User: Which surface does this antibody Fv cover on its target, a helix-turn-helix transcriptional regulator from Collinsella?

Target: MPATTLAGMDTFLRKTLGQNIKARREELGLSKVDLCIAADIQRPILDRIEQGLGNIRLDTLQSLADVLKTTPSDLIKDPNEQ

Starting design: VH: QVQLQESGPGLVKPSETLSLTCTVSGGSISTRGAQWGWIRQPPGKGLEWIGSIFYSGRTYYNPSLKSRVTISVDTSKNQFSLKMNSMTAADTAVYYCAREEAGLDYGPTYIIVIIAKYWGQGTLVTVSS VL: QSALTQPPSVSGAPGQRVAISCTGSSANIGARNFVHWYQQLPRTAPKLLIYGNSNRPSGVPDRFSGSQSGTSASLVITGLQPEDEADYFCQSDPGRSSGDVFGTGTKVTVL

This is the structural model for those sequences.
Amino acid sequence: MPATTLAGMDTFLRKTLGQNIKARREELGLSKVDLCIAADIQRPILDRIEQGLGNIRLDTLQSLADVLKTTPSDLIKDPNEQ
Amino acid sequence: QVQLQESGPGLVKPSETLSLTCTVSGGSISTRGAQWGWIRQPPGKGLEWIGSIFYSGRTYYNPSLKSRVTISVDTSKNQFSLKMNSMTAADTAVYYCAREEAGLDYGPTYIIVIIAKYWGQGTLVTVSS
Amino acid sequence: QSALTQPPSVSGAPGQRVAISCTGSSANIGARNFVHWYQQLPRTAPKLLIYGNSNRPSGVPDRFSGSQSGTSASLVITGLQPEDEADYFCQSDPGRSSGDVFGTGTKVTVL
Repeated sequence: MPATTLAGMDTFLRKTLGQNIKARREELGLSKVDLCIAADIQRPILDRIEQGLGNIRLDTLQSLADVLKTTPSDLIKDPNEQ
Repeated sequence: QVQLQESGPGLVKPSETLSLTCTVSGGSISTRGAQWGWIRQPPGKGLEWIGSIFYSGRTYYNPSLKSRVTISVDTSKNQFSLKMNSMTAADTAVYYCAREEAGLDYGPTYIIVIIAKYWGQGTLVTVSS
Repeated sequence: QSALTQPPSVSGAPGQRVAISCTGSSANIGARNFVHWYQQLPRTAPKLLIYGNSNRPSGVPDRFSGSQSGTSASLVITGLQPEDEADYFCQSDPGRSSGDVFGTGTKVTVL
């Protein structure tokens, strides 16, 4: 599989995930510190995720979804398809 | 002080659609950290969460009701609404609107929860032919 | 989706202690599945009493306390007063897996 094609799909998913996590966190009125502590993740990891720059483990995705009272599938959905 | 008031018909015929509106006063429906929920209570029974909406239009529904429920928001009127299709006698209940928000505890166990902090007075909806 | 189980009623004299149990399953009460309690006075809307197992909102007297152990939660009222006569509901907050689930309700009678 070409690296450019995989990187393009990864970038879309990473940006979508970052946007949805940030939007849901802000909807709940939570700081990044609040989310990090509750989800047991390090601040630099959340920063990269919200910027669309980080790979996310499935465990981390599930933990973030749990804290944000939503689902992993909602977090990876294109916000324009909702 | 934030206040919520339900409005809508008190009687709905079987198979018809319930339509309720909640008017928010003493605060903005666009308040950061708030989400707006519908909860119902059959007479003499417990409470059931129906669903919630943010001012942005993002919704969360009780999976058991999701197929027949739509919640919407009108920020210009400071209102949010519930539509529930295919009503039956089992849907007879007092319907409450509520403002939900994050509850935080910074103690040894750091917790973030969603709580229904402000409630309307409720409106009885009877489903009868 | 099963409701959380509460006793239908409990009673006590003024000044006494009453406890209300809220029994669920690992799907709806546990380490990340917190319990909230609501007081519902006759012909009124529910009012948040306890959240996140044990936290009291501002304005709730300290004679109300909550706890959680295993798949059960408990609301305790000490120094029972006549105005505490009401229905009490627990609610689980399990995140996505179960949605919000309320208890069957407990009527507290002050003798």

Expert: It covers the target's helical residues R24, E27, L28, D34, I37 and A38, plus L30 and K69 in loops. Numbering is sequential along each chain. All structures and outcomes here are computed predictions, not assay results.

User: Heavy-chain R58 in CDR-H2 forms a salt bridge with target E27. Is R to D at position 58 an improvement or a regression?

Expert: A predicted regression. The variant cannot be placed reliably on the target. An acid facing E27 probably turns attraction into repulsion.

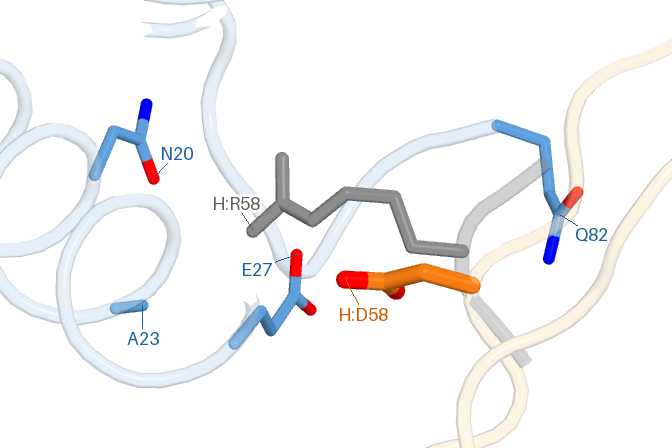
Heavy-chain R to D at position 58 near target E27, with the old side chain gray, the new orange and target residues blue. Only one of the repeated predictions is pictured each time, with dashes for its possible hydrogen bonds; some don't hold up in repeat predictions, and the text doesn't count them.

User: Heavy-chain R32 in CDR-H1 grazes target E26. How would R to Y at position 32 affect engagement?

Expert: Predicted engagement is about unchanged. The ring rests against target E26 and G29, but heavy-chain G33 loses its backbone hydrogen bond to E27, so gains and losses may cancel.

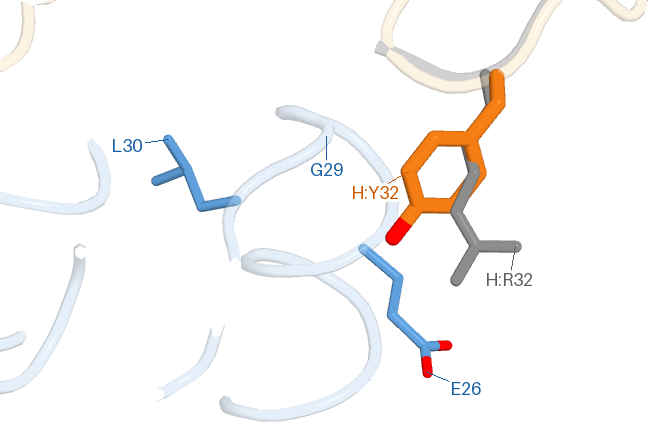
Heavy-chain R to Y at position 32, beside target E26 and G29.

User: Heavy-chain F54 in CDR-H2 lies against target R24 and E27. Where does F to Y at position 54 land?

Expert: Above the starting design in predicted binding, making it the running best. Y54 keeps only the E27 contact, while heavy-chain Y60 gains a hydrogen bond to E27. These shifts do not clearly explain the gain.

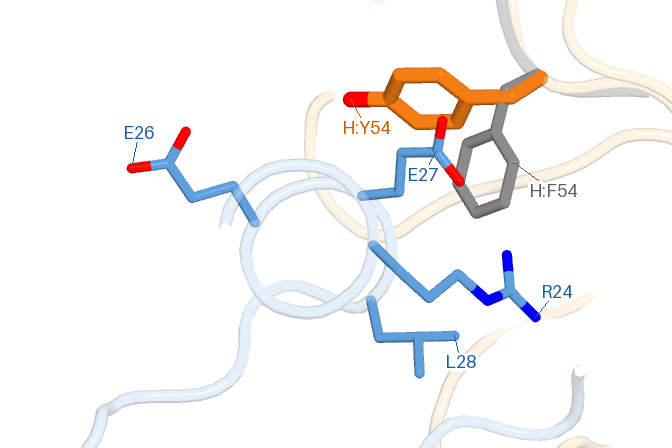
Heavy-chain F to Y at position 54, near target R24 and E27.

User: Heavy-chain Y60 now hydrogen-bonds to target R24 and E27, and light-chain S97 in CDR-L3 brushes target T71. Do Y to F at position 60 and S to A at position 97 improve or worsen binding?

Expert: They improve predicted binding, and both carry forward. F60 still leans on R24, A97 still brushes T71, and heavy-chain R58 settles against E27. The lost hydroxyls seem dispensable, though neither change is isolated.

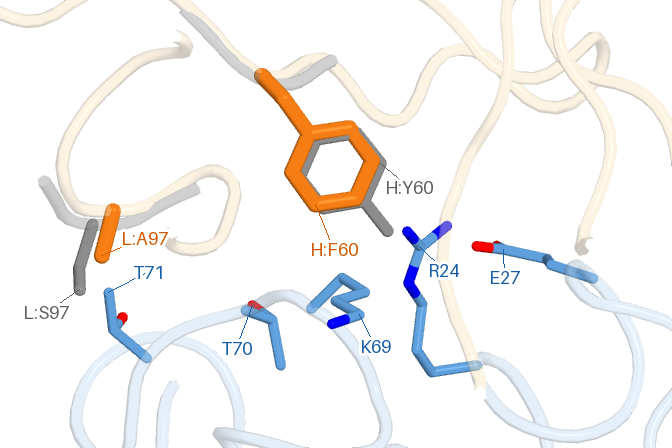
Heavy-chain Y to F at position 60 and light-chain S to A at position 97, with target R24, E27 and T71.

User: Heavy-chain Q35 in CDR-H1 hydrogen-bonds to target R24, while heavy-chain D105 in CDR-H3 has no lasting contact. What do Q to Y at position 35 and D to L at position 105 do to engagement?

Expert: They strengthen it in the prediction, and both stay. Y35 hydrogen-bonds to R24 and E27 and touches L28. L105 stays clear of the target, but heavy-chain A102 and L104 reach target L28 and D34 as some other contacts lapse. A resettled CDR-H3 may contribute.

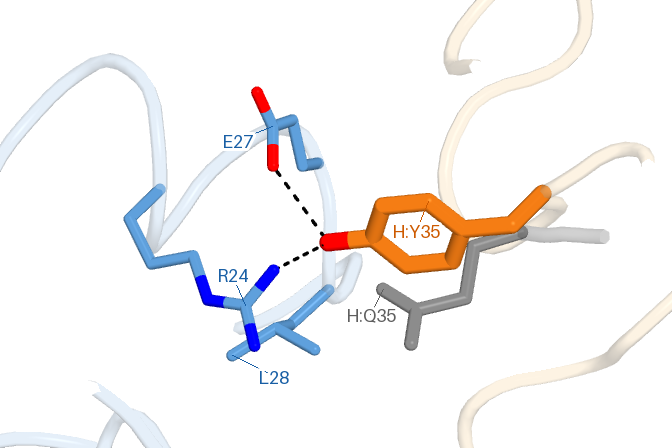
Heavy-chain Q to Y at position 35, with target R24, E27 and L28.

User: Heavy-chain R32 now forms a salt bridge with target E26. Where does R to S at position 32 land?

Expert: On par with the running best in predicted binding, so it is not kept. Serine hydrogen-bonds to the E26 backbone, perhaps compensating for the salt bridge.

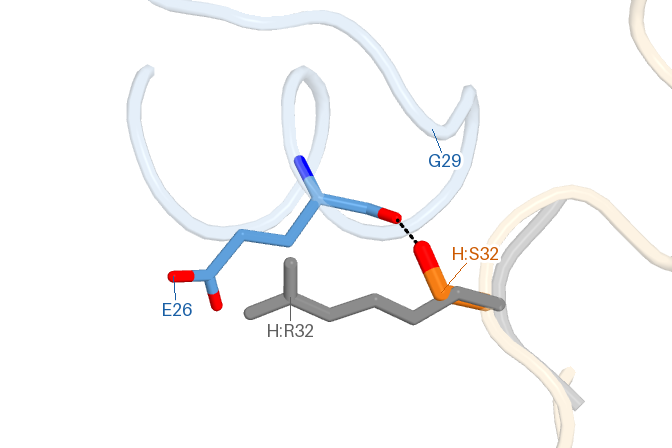
Heavy-chain R to S at position 32, beside target E26 and G29.

User: Light-chain G95 in CDR-L3 skims target K69. Is G to T at position 95, together with heavy-chain R to S at position 32, an improvement or a regression?

Expert: A predicted improvement, and the new running best. S32 again bonds to the E26 backbone, T95 meets target K69 and T70, and heavy-chain R58 gains a salt bridge with target D74. Since serine alone is neutral, threonine's added surface probably helps.

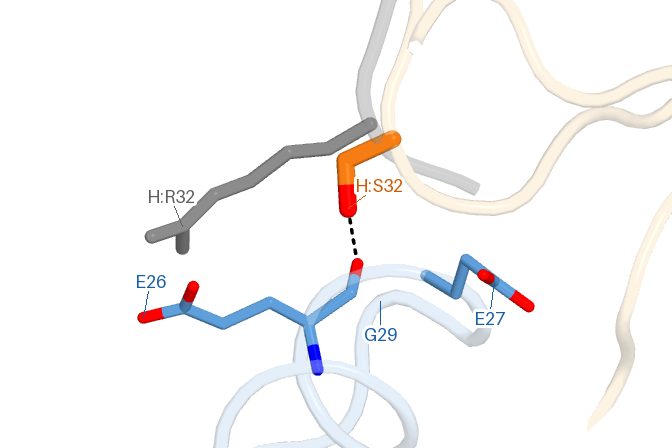
Heavy-chain R to S at position 32, with target E26, E27 and G29.

User: Heavy-chain Y35 and Y54 both touch target E27, and Y35 also touches L28. How would Y to Q at position 35 and Y to S at position 54 affect engagement?

Expert: Predicted engagement strengthens, and both carry forward. Q35 hydrogen-bonds to target R24, while heavy-chain S54 and S56 hydrogen-bond to E27 and Y55 lies against it. Some L28 and K69 contacts lapse. Removing the rings may let CDR-H2 close around the glutamate.

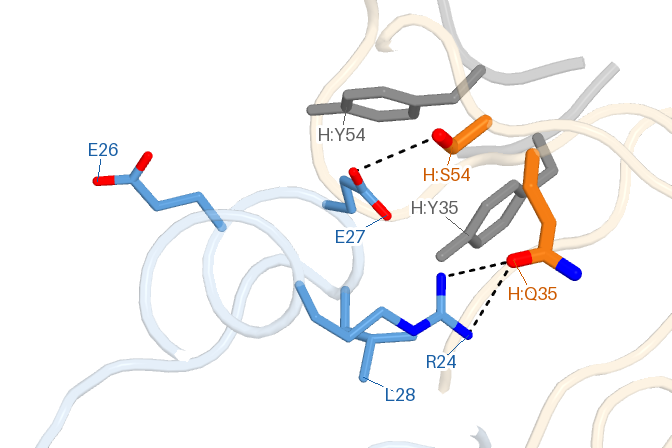
Heavy-chain Y to Q at position 35 and Y to S at position 54, around target R24 and E27.

User: Heavy-chain G33 shares a backbone hydrogen bond with target E27, and heavy-chain Y110 in CDR-H3 covers target D34, I37 and A38. Where do G to I at position 33 and Y to G at position 110 land?

Expert: Far below the running best in predicted binding. I33 touches target G29 but loses that bond, and G110 hardly reaches the helix. Heavy-chain S32 and T109 also lose hydrogen bonds to the target backbone. Crowding at 33, lost coverage at 110, or both could be responsible.

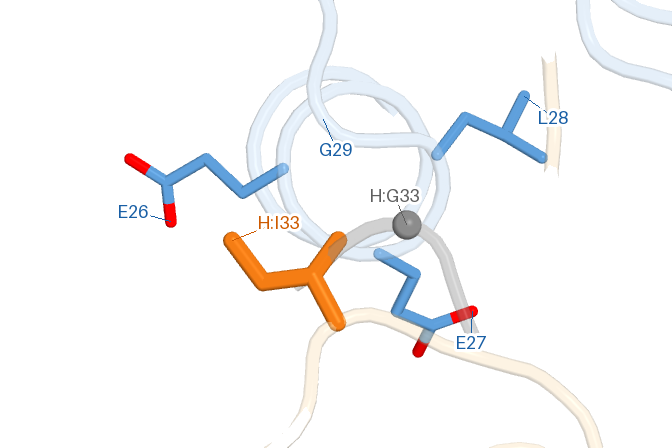
Heavy-chain G to I at position 33, near target E27 and G29.

User: Heavy-chain S54 hydrogen-bonds to target E27, and light-chain A97 grazes T71. Are S to Y at position 54 and A to S at position 97 an improvement or a regression?

Expert: A large predicted regression. S97 has no stable contact. Y54 hydrogen-bonds to target R24 rather than E27, while heavy-chain Q35 loses R24 and Y55 loses E27. Tyrosine outperforms phenylalanine earlier but may disrupt this serine-based arrangement, though the changes are not separated.

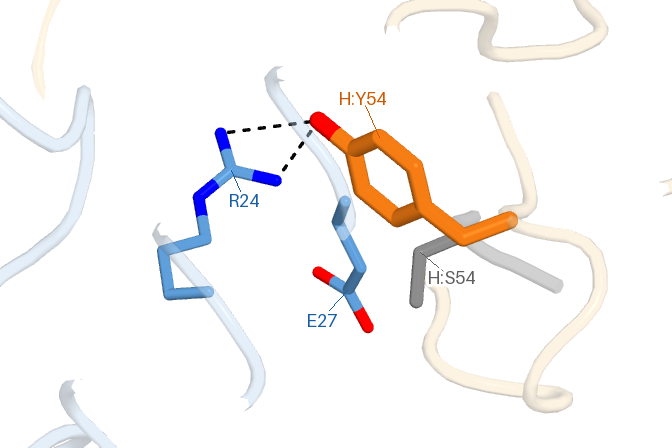
Heavy-chain S to Y at position 54, with target R24 and E27.

User: Heavy-chain Y110 covers target D34, I37 and A38, and light-chain D93 in CDR-L3 forms a salt bridge with target K69. What do Y to D at position 110 and D to S at position 93 do to engagement?

Expert: They weaken predicted engagement. D110 touches only I37, S93 loses K69, and heavy-chain T109 loses its bond to the I37 backbone. Reduced coverage and the missing charge pair may both matter.

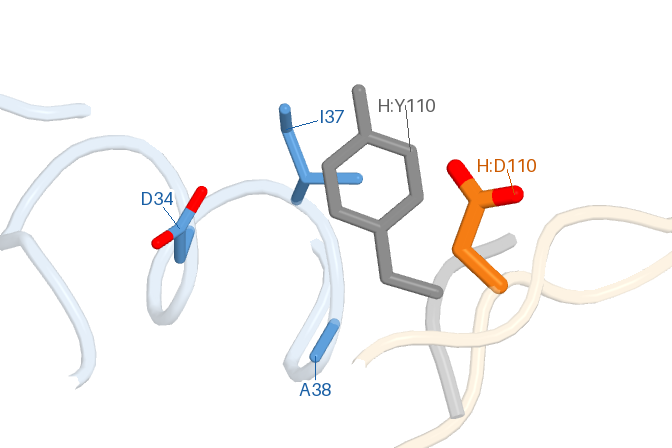
Heavy-chain Y to D at position 110, facing target D34, I37 and A38.

User: Heavy-chain S32 hydrogen-bonds to the target's E26 backbone, and Q35 to target R24. Where do S to Y at position 32 and Q to K at position 35 land?

Expert: Far below the running best in the prediction, with no dependable binding position. Tyrosine at 32 is tolerated earlier, so lysine repelling R24 is the likelier cause, though unproven.

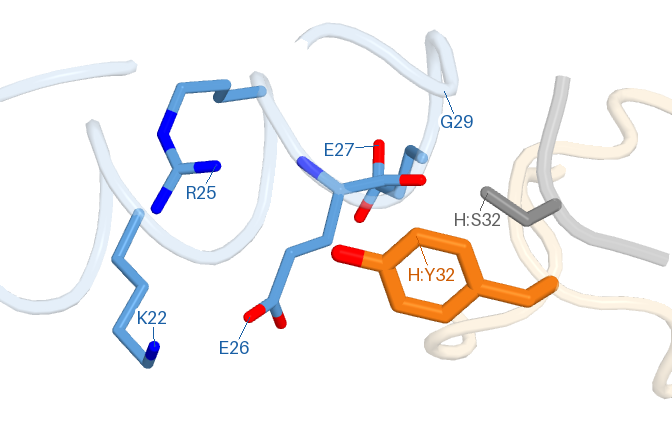
Heavy-chain S to Y at position 32, laid onto the earlier design's pose near target E26 and G29.

User: In CDR-H3, heavy-chain I112 touches target L30 and K69, and I114 touches K69. Do I to Y at position 112 and I to L at position 114 improve or worsen binding?

Expert: They worsen predicted binding. Y112 keeps L30 and a backbone hydrogen bond to K69 but no longer nestles against that lysine. L114 still does. Heavy-chain T109 loses its I37 bond, suggesting the loop sits less well.

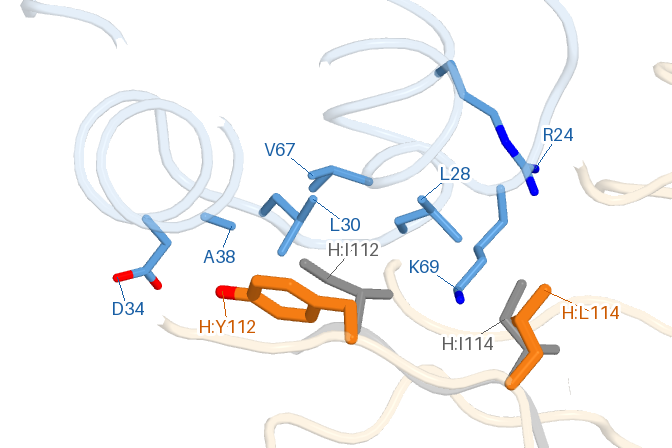
Heavy-chain I to Y at position 112 and I to L at position 114, near target L30 and K69.

User: Starting from those same heavy-chain Y110 and I112 contacts, how would Y to Q at position 110 with I to Y at position 112 affect engagement?

Expert: Predicted engagement weakens greatly. Q110 touches only target I37. Y112 spreads across L30, D34 and A38 and hydrogen-bonds to D34, but heavy-chain L104 and T109 lose contacts. A ring at 112 apparently cannot replace one at 110.

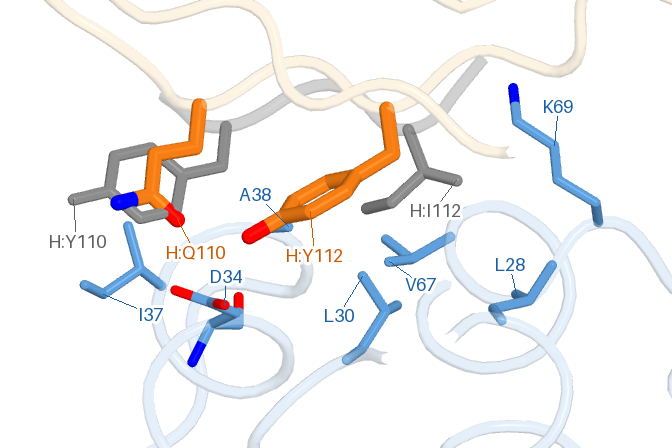
Heavy-chain Y to Q at position 110 and I to Y at position 112, with target L30, D34, I37 and A38.

User: Heavy-chain I112 sits against target L30 and K69. Where does I to K at position 112 land?

Expert: Far below the running best in predicted binding. Lysine touches L30 and hydrogen-bonds to the target's L28 backbone but loses K69, and heavy-chain S32 and G33 lose their hydrogen bonds. Positive charge probably suits neither these leucines nor the nearby lysine.

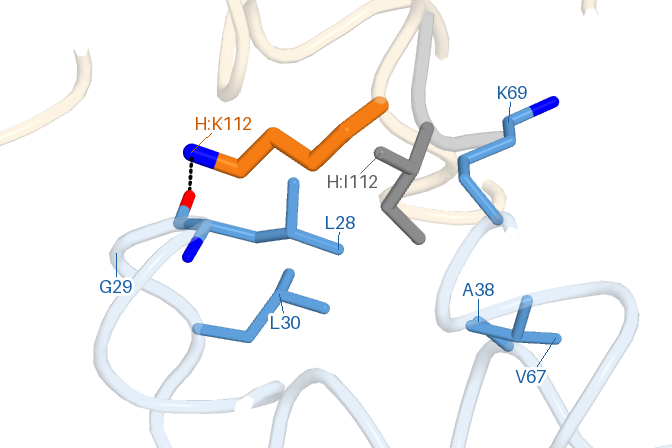
Heavy-chain I to K at position 112, among target L28, L30 and K69.

User: Which design is best overall?

Expert: The variant that restores heavy-chain Q35 and introduces S54. It also carries heavy-chain S32, F60 and L105 and light-chain T95 and A97. Its modelled interface is confident, and predicted binding is far better than at the start.

Final design: VH: QVQLQESGPGLVKPSETLSLTCTVSGGSISTSGAQWGWIRQPPGKGLEWIGSISYSGRTFYNPSLKSRVTISVDTSKNQFSLKMNSMTAADTAVYYCAREEAGLLYGPTYIIVIIAKYWGQGTLVTVSS VL: QSALTQPPSVSGAPGQRVAISCTGSSANIGARNFVHWYQQLPRTAPKLLIYGNSNRPSGVPDRFSGSQSGTSASLVITGLQPEDEADYFCQSDPTRASGDVFGTGTKVTVL

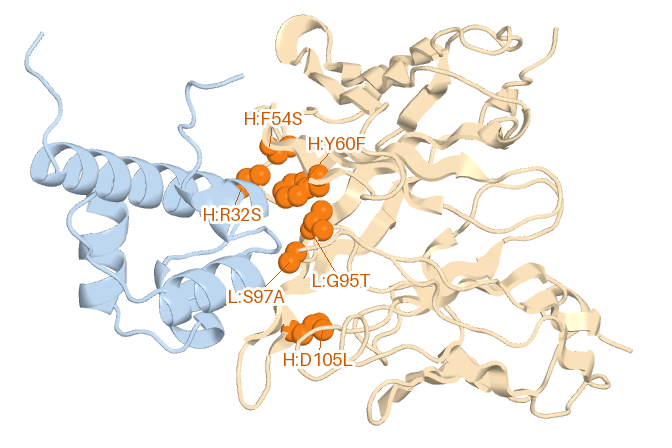
The final complex, with the target pale blue, the binder pale orange and side chains that differ from the start as orange spheres.

User: What does this target want from a binder?

Expert: Around target R24 and E27, the predictions favor neutral hydrogen-bonding side chains at heavy-chain 35, 54 and 56, glycine at 33, phenylalanine at 60, and arginine at 58 to pair with E27 and D74. Across target L30, D34, I37, A38 and K69, they favor heavy-chain tyrosine at 110 and isoleucines at 112 and 114, with light-chain aspartate at 93 opposite K69.

The clearest things to avoid are an acid at heavy-chain 58 and lysine at 112. Paired changes also argue against heavy-chain lysine at 35, bulk at 33, tyrosine at 112, restoring tyrosine at 54, and giving up the ring at 110.